User: What surface does this nanobody cover on the tail assembly chaperone of Rhodococcus rhodnii?

Target: MAFRITPAFEADTIDIEIPLPGGKSITLELPQLGFVDPKIARAVDDWQTARFQEVQKTRDDLNKKRQPIIESDPAVTYPSPLDLMDRMLEHLDADAAVVVAGLSFREREQIWKHWNDESKVDAAKSSASSDSSTDEE

Starting nanobody: EVQLQESGGGLVQAGGSLRLSCAASGRTYSINAMGWFRQAPGKEREFVAEIFLIFGSTYYADSVKGRFTISRDNAKNTVYLQMNSLKPEDTAVYYCAAGNGVYMNPEYWGQGTQVTVSS

Structure prediction before any mutation:
Amino acid sequence: MAFRITPAFEADTIDIEIPLPGGKSITLELPQLGFVDPKIARAVDDWQTARFQEVQKTRDDLNKKRQPIIESDPAVTYPSPLDLMDRMLEHLDADAAVVVAGLSFREREQIWKHWNDESKVDAAKSSASSDSSTDEE
Amino acid sequence: EVQLQESGGGLVQAGGSLRLSCAASGRTYSINAMGWFRQAPGKEREFVAEIFLIFGSTYYADSVKGRFTISRDNAKNTVYLQMNSLKPEDTAVYYCAAGNGVYMNPEYWGQGTQVTVSS
Repeated sequence: MAFRITPAFEADTIDIEIPLPGGKSITLELPQLGFVDPKIARAVDDWQTARFQEVQKTRDDLNKKRQPIIESDPAVTYPSPLDLMDRMLEHLDADAAVVVAGLSFREREQIWKHWNDESKVDAAKSSASSDSSTDEE
Repeated sequence: EVQLQESGGGLVQAGGSLRLSCAASGRTYSINAMGWFRQAPGKEREFVAEIFLIFGSTYYADSVKGRFTISRDNAKNTVYLQMNSLKPEDTAVYYCAAGNGVYMNPEYWGQGTQVTVSS
């Protein structure tokens, strides 16, 4: 008796509506994070690794020159989950990526939170999923 | 805020195995990596292993490569450290850490769990 995997084409997508000015909206149809195309996953992971190294080098160079690190400067900012979200969207839906990149931090955070949370539910939807996670502290 | 809870520490004989767990709660979407550090008495806390949570890339300190394996269960917001071929020099308090890259930028820490390897 063989164990059957859940293929990506049977996994539910995660649909996210983004309201826009003028009563318009777009809808993202996203794969669960675990079902993202491996080529996309590798490209984003390679980007993250290179970006960490680049930021570390810039910070090290500033310290050697005894210059201050200004934490709001993009050149010294480590990649965040929202930065990874942006890179993933560029691969998944380039037009949607442009829209999302223009949203405020709180709007982008809501998208990421939902994508992240829904990707942790079973690929075939758990009937017993409960909200045991909290955003405390 | 993210809270981390370790478990699985204990006493084990050299050559044995132990599995540590770290469960994350709170704003877990705000971190992209989890991992482990350890601190032996009188020594500085040192990096052991990390896993990036979205796609699962792993990194290890040279001293544990081939013996330790970090893995994740994203549905449970939990990472594991499987420690095989344990040596007395692995004796330490093991701390779970989380952040945007754990090796370079740990932001959150657990309380620690003791691992003791007897000869």

Reply: A mostly helical one. CDR1 lies along the target's Glu109 to Lys120, CDR2 covers a hydrophobic patch around target Met88 and reaches Asp45, and CDR3 meets the target's Phe52 and Tyr78. Numbering is sequential along each chain, without an antibody scheme. All structures and outcomes here are computed, so real binding may differ.

User: What does Tyr29His+Ser57Met do?

Reply: In CDR1, Tyr29 rests against target Glu109, Trp112, Lys113 and Asn116, while Ser57 in CDR2 hydrogen-bonds to target Asp45. The variant ranks worse than the parent, meaning the best design so far. It has no reliable pose, so either substitution could be responsible.

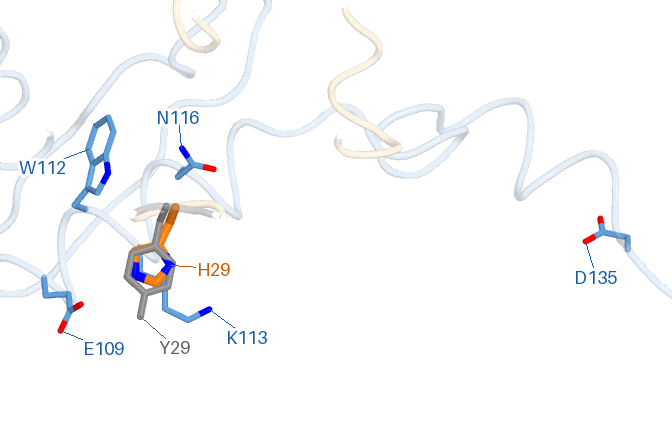
Tyr29His near target Glu109 and Trp112, with the old side chain gray, the new orange and target residues blue. Here and below, any dashes link polar atoms that lie close in one sampled model; the text goes by what most predictions agree on, which may be fewer bonds.

User: And Ile54Leu+Tyr103Gly?

Reply: Ile54 in CDR2 touches target Leu84, Met88 and Trp112; Tyr103 in CDR3 has no stable partner. The prediction is about level, so the parent stays. Leucine keeps those contacts and adds target Leu33, suggesting that either branched side chain suits the patch.

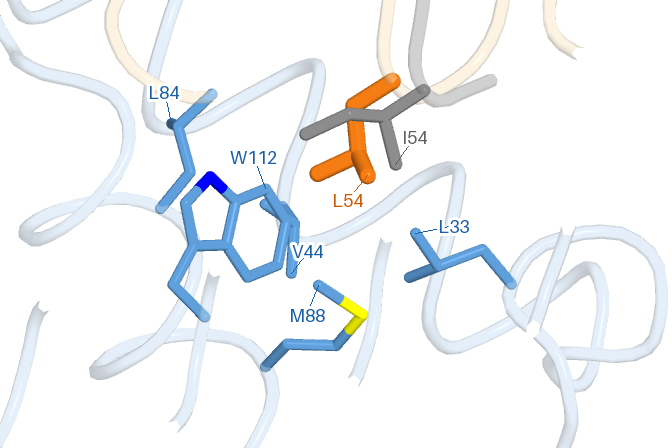
Ile54Leu among target Leu33, Leu84, Met88 and Trp112.

User: What about Gly26Arg+Ile54Met?

Reply: Gly26 in CDR1 makes no lasting contact, and Ile54 sits on the hydrophobic patch. This variant comes out behind in the prediction. Its placement is uncertain, so contacts cannot explain why.

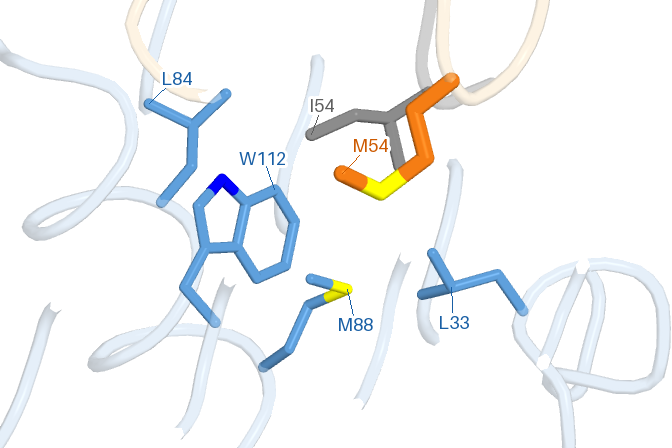
Ile54Met beside target Leu84, Met88 and Trp112.

User: How does Gly26Lys+Ser57Tyr fare?

Reply: It replaces the unengaged Gly26 and the serine bonded to target Asp45. It scores below the parent, with no dependable pose. Losing glycine's flexibility or crowding the aspartate could each be to blame.

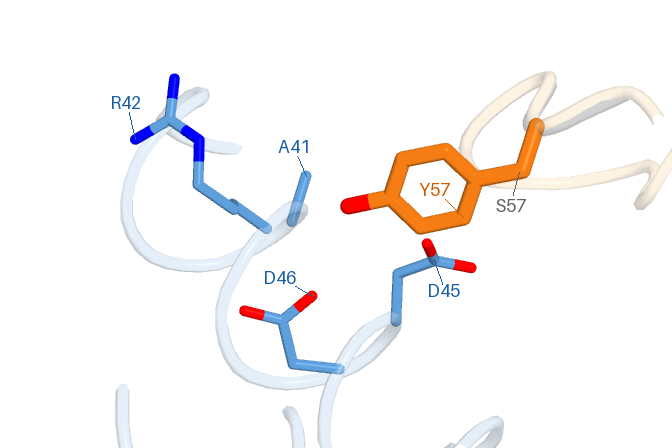
Ser57Tyr, overlaid on the parent's pose, near target Arg42 and Asp45.

User: And Gly26Tyr+Tyr29Gly?

Reply: Gly26 has no regular partner, whereas Tyr29 lies on the target's Trp112 helix. The modelled interaction gets weaker, and no pose is trustworthy. A ring at binder position 26 apparently cannot make up for one removed at 29.

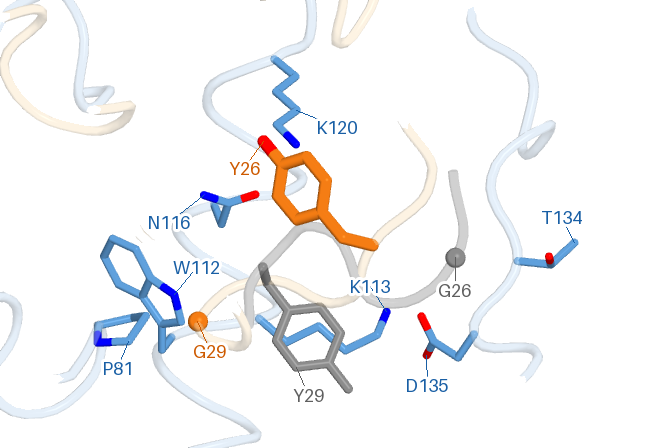
Gly26Tyr+Tyr29Gly, overlaid on the parent's pose, near target Trp112, Asn116 and Lys120.

User: What happens with Gly101Asn+Asn105Arg?

Reply: In CDR3, Gly101 only grazes target Phe52, and Asn105 touches target Tyr78. The variant ranks far better and becomes the parent. The nanobody shifts, with Asn101 against target Phe52 and Arg105 against target Tyr78. Larger side chains probably cover these rings more fully, though neither substitution can be credited alone.

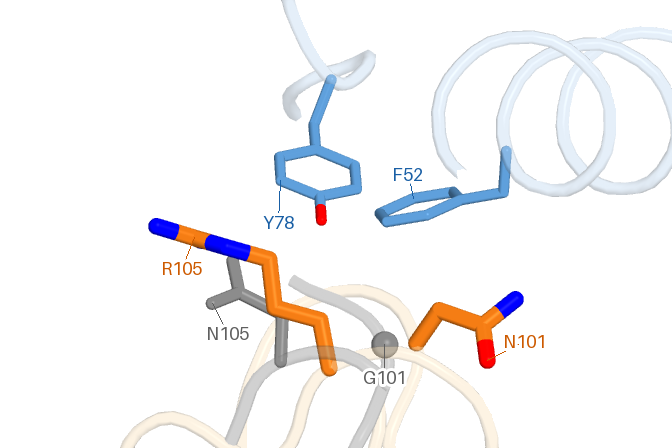
Gly101Asn+Asn105Arg beside target Phe52 and Tyr78.

User: What about Tyr29Asp+Arg105Gln?

Reply: Tyr29 lies on the target's Trp112 helix, and Arg105 on target Tyr78. This is a far poorer predicted binder that cannot be placed reliably. Aspartate may be repelled by target Glu109, and both sites lose side-chain surface.

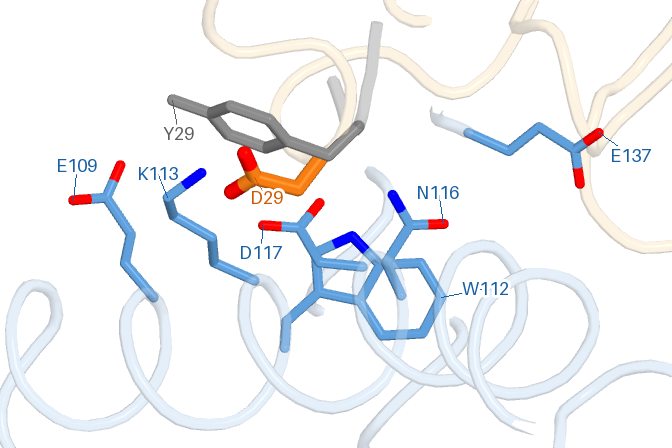
Tyr29Asp near target Glu109, Trp112 and Lys113.

User: And Phe55Trp+Asn101Arg?

Reply: Phe55 in CDR2 contacts target Val36, Ala41, Val44, Asp45 and Met88; Asn101 contacts target Phe52. The variant ranks worse. Trp55 hydrogen-bonds to the target's Leu33 backbone but leaves Val36 and Asp45, while Arg101 still meets target Phe52. The larger ring may fit less well, or the arginine may be the cost.

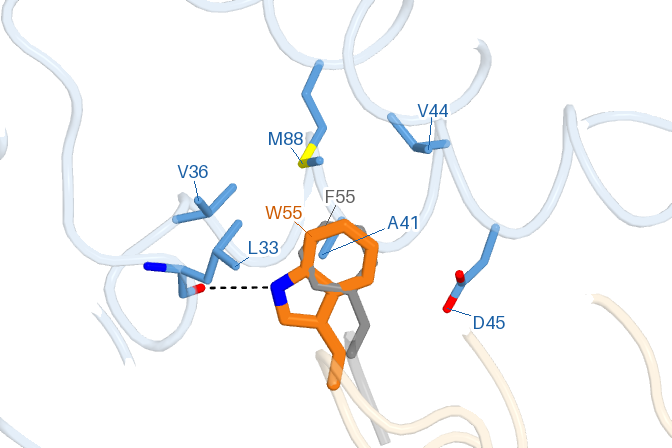
Phe55Trp among target Leu33, Val36, Ala41 and Met88.

User: How does Asn100Gln+Met104Ile do?

Reply: In CDR3, Asn100 touches target Pro81, and Met104 target Gln56. The variant comes out ahead in the prediction and is carried forward. In a shifted pose, Gln100 hydrogen-bonds to target Gln48 and touches Phe52 and Pro81, while Ile104 spans target Phe52, Gln53 and Gln56. This broader packing plausibly outweighs the loss of Ser57's bond to target Asp45.

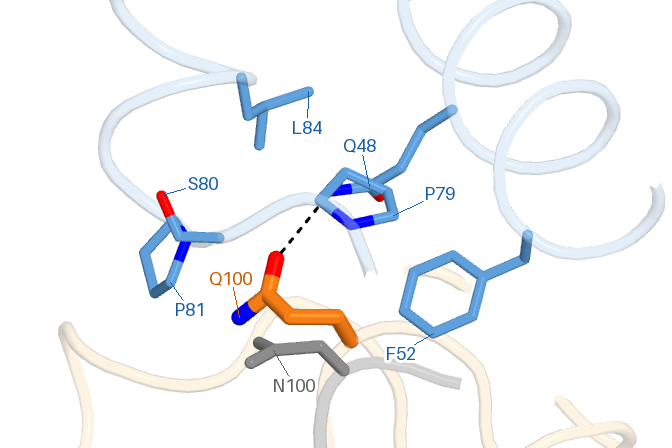
Asn100Gln near target Gln48, Phe52 and Pro81.

User: What about Phe52Asn+Gln100Ile?

Reply: The binder's own Phe52, in CDR2, just brushes target Asp45 and Thr49, and Gln100 bonds to target Gln48. The ranking hardly moves, and the parent stays. Asn52 remains marginal, and Ile100 trades the hydrogen bond for contact with target Leu84. New bonds from Asn101 to target Gln48 and Tyr59 to target Asp45 may compensate.

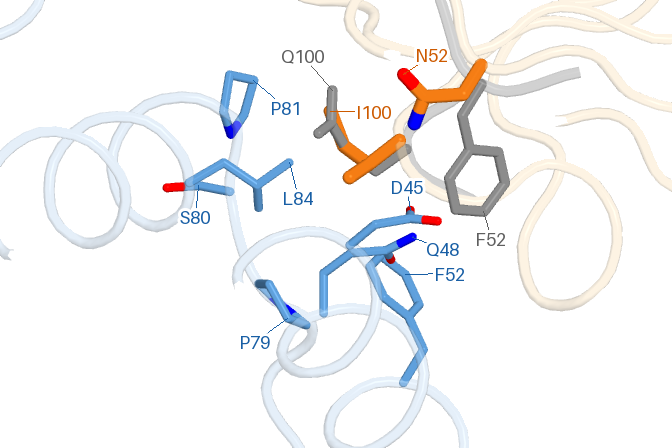
Phe52Asn+Gln100Ile near target Asp45, Gln48 and Leu84.

User: And Tyr29Phe+Arg105Lys?

Reply: Tyr29 touches target Lys113 and Asn116, with a backbone hydrogen bond to Trp112; Arg105 covers target Phe52 and Tyr78. The modelled interaction gets much weaker. Phe29 retains those contacts, but Lys105 reaches only target Tyr78. Arginine's flat guanidinium may suit the rings better, although the missing tyrosine hydroxyl could also matter.

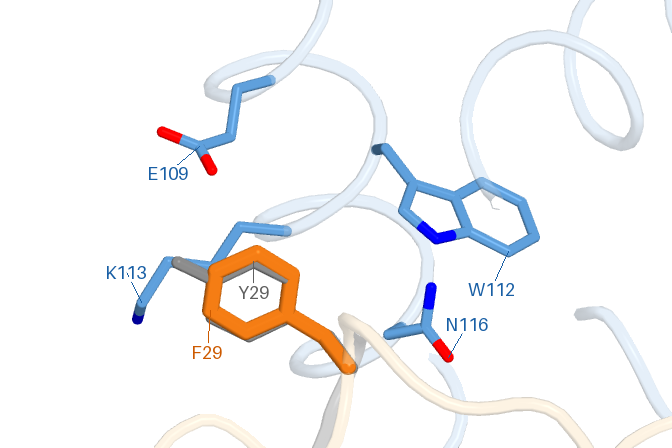
Tyr29Phe beside target Glu109, Trp112, Lys113 and Asn116.

User: What does Ser30Met+Tyr103Lys do?

Reply: Ser30 in CDR1 scarcely reaches target Pro81, and Tyr103 has no stable contact. The variant scores above the parent and replaces it. Met30 settles against target Pro81, while Lys103 stays unengaged. Nonpolar packing on the proline ring is the likelier explanation.

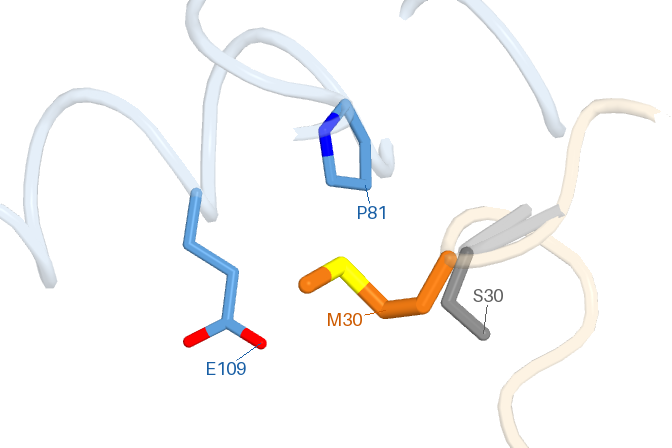
Ser30Met with target Pro81 and Glu109.

User: How about Phe52Arg+Arg105His?

Reply: Binder Phe52 skims target Asp45 and Gln48, and Arg105 lies on target Phe52 and Tyr78. The result is a better predicted binder, which becomes the parent. Arg52 forms a salt bridge with target Asp45 and a hydrogen bond to Thr49, Ser57 regains its bond to that aspartate, and His105 keeps both ring contacts. The charge pairing probably helps, though it is not tested alone.

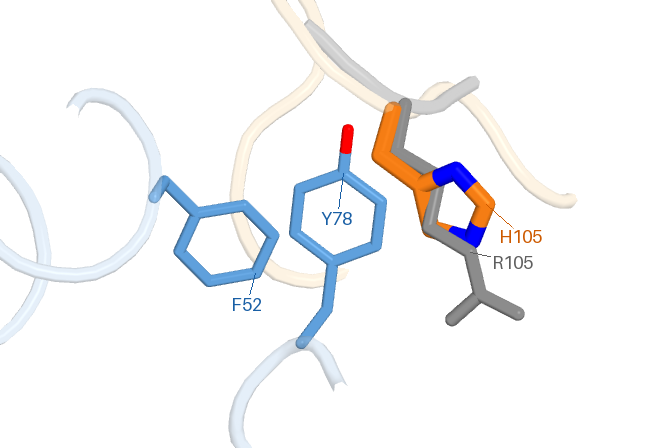
Arg105His beside target Phe52 and Tyr78.

User: And Ser57His+His105Tyr?

Reply: Ser57 bonds to target Asp45, and His105 touches the target's two rings. The variant falls behind in the prediction. His57 bonds to target Arg42 and Asp45, and Tyr105 keeps both rings, so the contacts do not explain the decline. The pose moves, perhaps to accommodate the extra bulk.

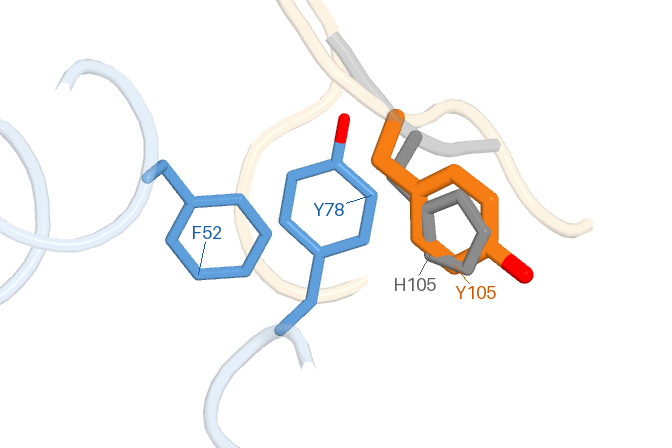
His105Tyr beside target Phe52 and Tyr78.

User: What happens with Tyr29Lys+His105Trp?

Reply: Tyr29 lies along the target's Trp112 helix, now hydrogen-bonding to Glu109, and His105 contacts target Phe52 and Tyr78. This variant ranks far worse. In an altered pose, Lys29 finds no steady partner, Trp105 keeps only target Tyr78, and binder Arg27 loses its salt bridge to target Glu109. Removing the tyrosine may unseat CDR1.

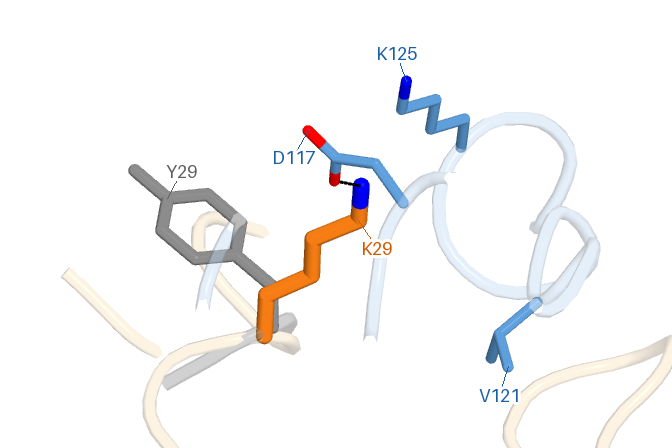
Tyr29Lys, with the parent overlaid on the variant's pose, near target Asp117, Val121 and Lys125.

User: What about Gln100Pro+Ile104Thr?

Reply: Gln100 touches target Phe52 and Pro81; Ile104 spans target Phe52, Gln53, Gln56 and Tyr78. The variant scores about the same, and the parent is kept. The nanobody repositions, leaving Pro100 on target Tyr78 and Thr104 on target Phe52. Why this thinner packing is tolerated is unclear, though new contacts from binder Met30 and Asn32 may offset it.

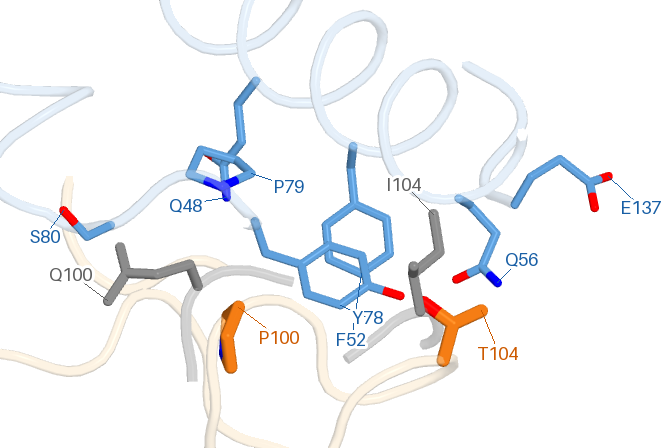
Gln100Pro+Ile104Thr near target Phe52, Gln56 and Tyr78.

User: And Met30Ser+Gln100Pro?

Reply: Both old residues touch target Pro81, and Gln100 also meets target Phe52. The modelled interaction weakens. In a shifted pose, Pro100 keeps both partners, but Ser30 hardly reaches target Pro81. Since Pro100 is tolerated in the previous variant, losing methionine is the likelier cause.

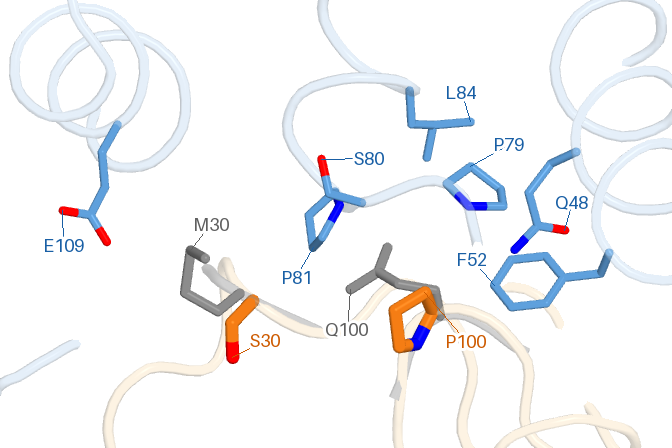
Met30Ser+Gln100Pro near target Gln48, Phe52 and Pro81.

User: How does Tyr29Trp+Tyr59Ser fare?

Reply: Tyr29 lies on the target's Trp112 helix and bonds to Glu109; Tyr59 in CDR2 bonds to target Asp45. The prediction is essentially unchanged, so the parent stays. Both bonds disappear, but Trp29 keeps target Trp112, Lys113 and Asn116, suggesting that another large aromatic can serve here.

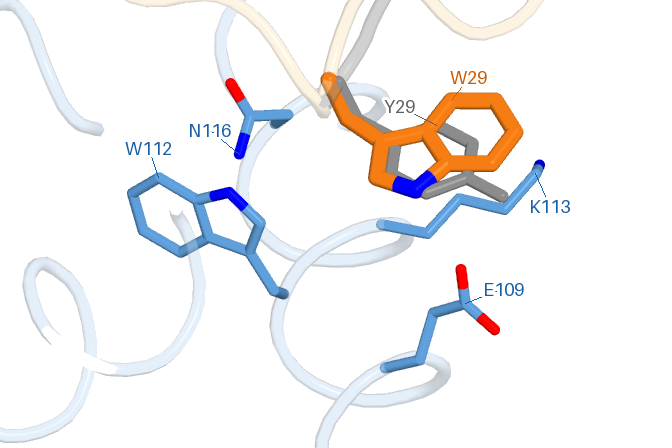
Tyr29Trp beside target Glu109, Trp112, Lys113 and Asn116.

User: Which design is best overall?

Reply: The one carrying Ser30Met+Phe52Arg+Asn100Gln+Gly101Asn+Tyr103Lys+Met104Ile+Asn105His. It ranks far better than the start, and its interface is predicted with confidence.

Its sequence: EVQLQESGGGLVQAGGSLRLSCAASGRTYMINAMGWFRQAPGKEREFVAEIRLIFGSTYYADSVKGRFTISRDNAKNTVYLQMNSLKPEDTAVYYCAAGQNVKIHPEYWGQGTQVTVSS

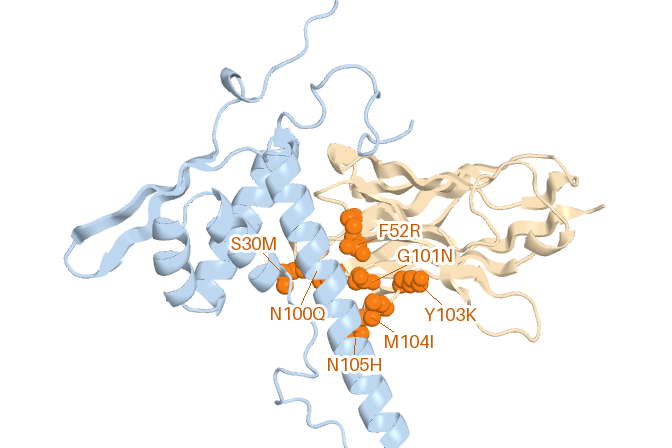
The whole complex, with the target pale blue, the binder pale orange and side chains that differ from the start as orange spheres.

User: What does this target want from a binder?

Reply: In CDR1, the predictions favor tyrosine, or possibly tryptophan, at position 29 against the target's Trp112 helix, and methionine at 30 on target Pro81. Arg27 pairs with target Glu109 alongside them.

In CDR2, they favor isoleucine or leucine at 54 on the hydrophobic patch, with phenylalanine beside it at 55. Target Asp45 appears best served by a positive arginine at binder position 52 and a small hydrogen-bonding serine at 57.

In CDR3, they favor covering target Phe52 and Tyr78, using Asn101 and a flat histidine or arginine at 105. Gln100 and Ile104 extend that packing but seem more replaceable, and position 103 makes no steady contact.

Variants rank worse when they replace binder Gly26, enlarge Ser57, or put a small or charged residue at 29, and even the conservative Tyr29Phe+Arg105Lys falls far behind. Because the substitutions come in pairs, these are patterns to avoid in the predictions, with each residue's share uncertain.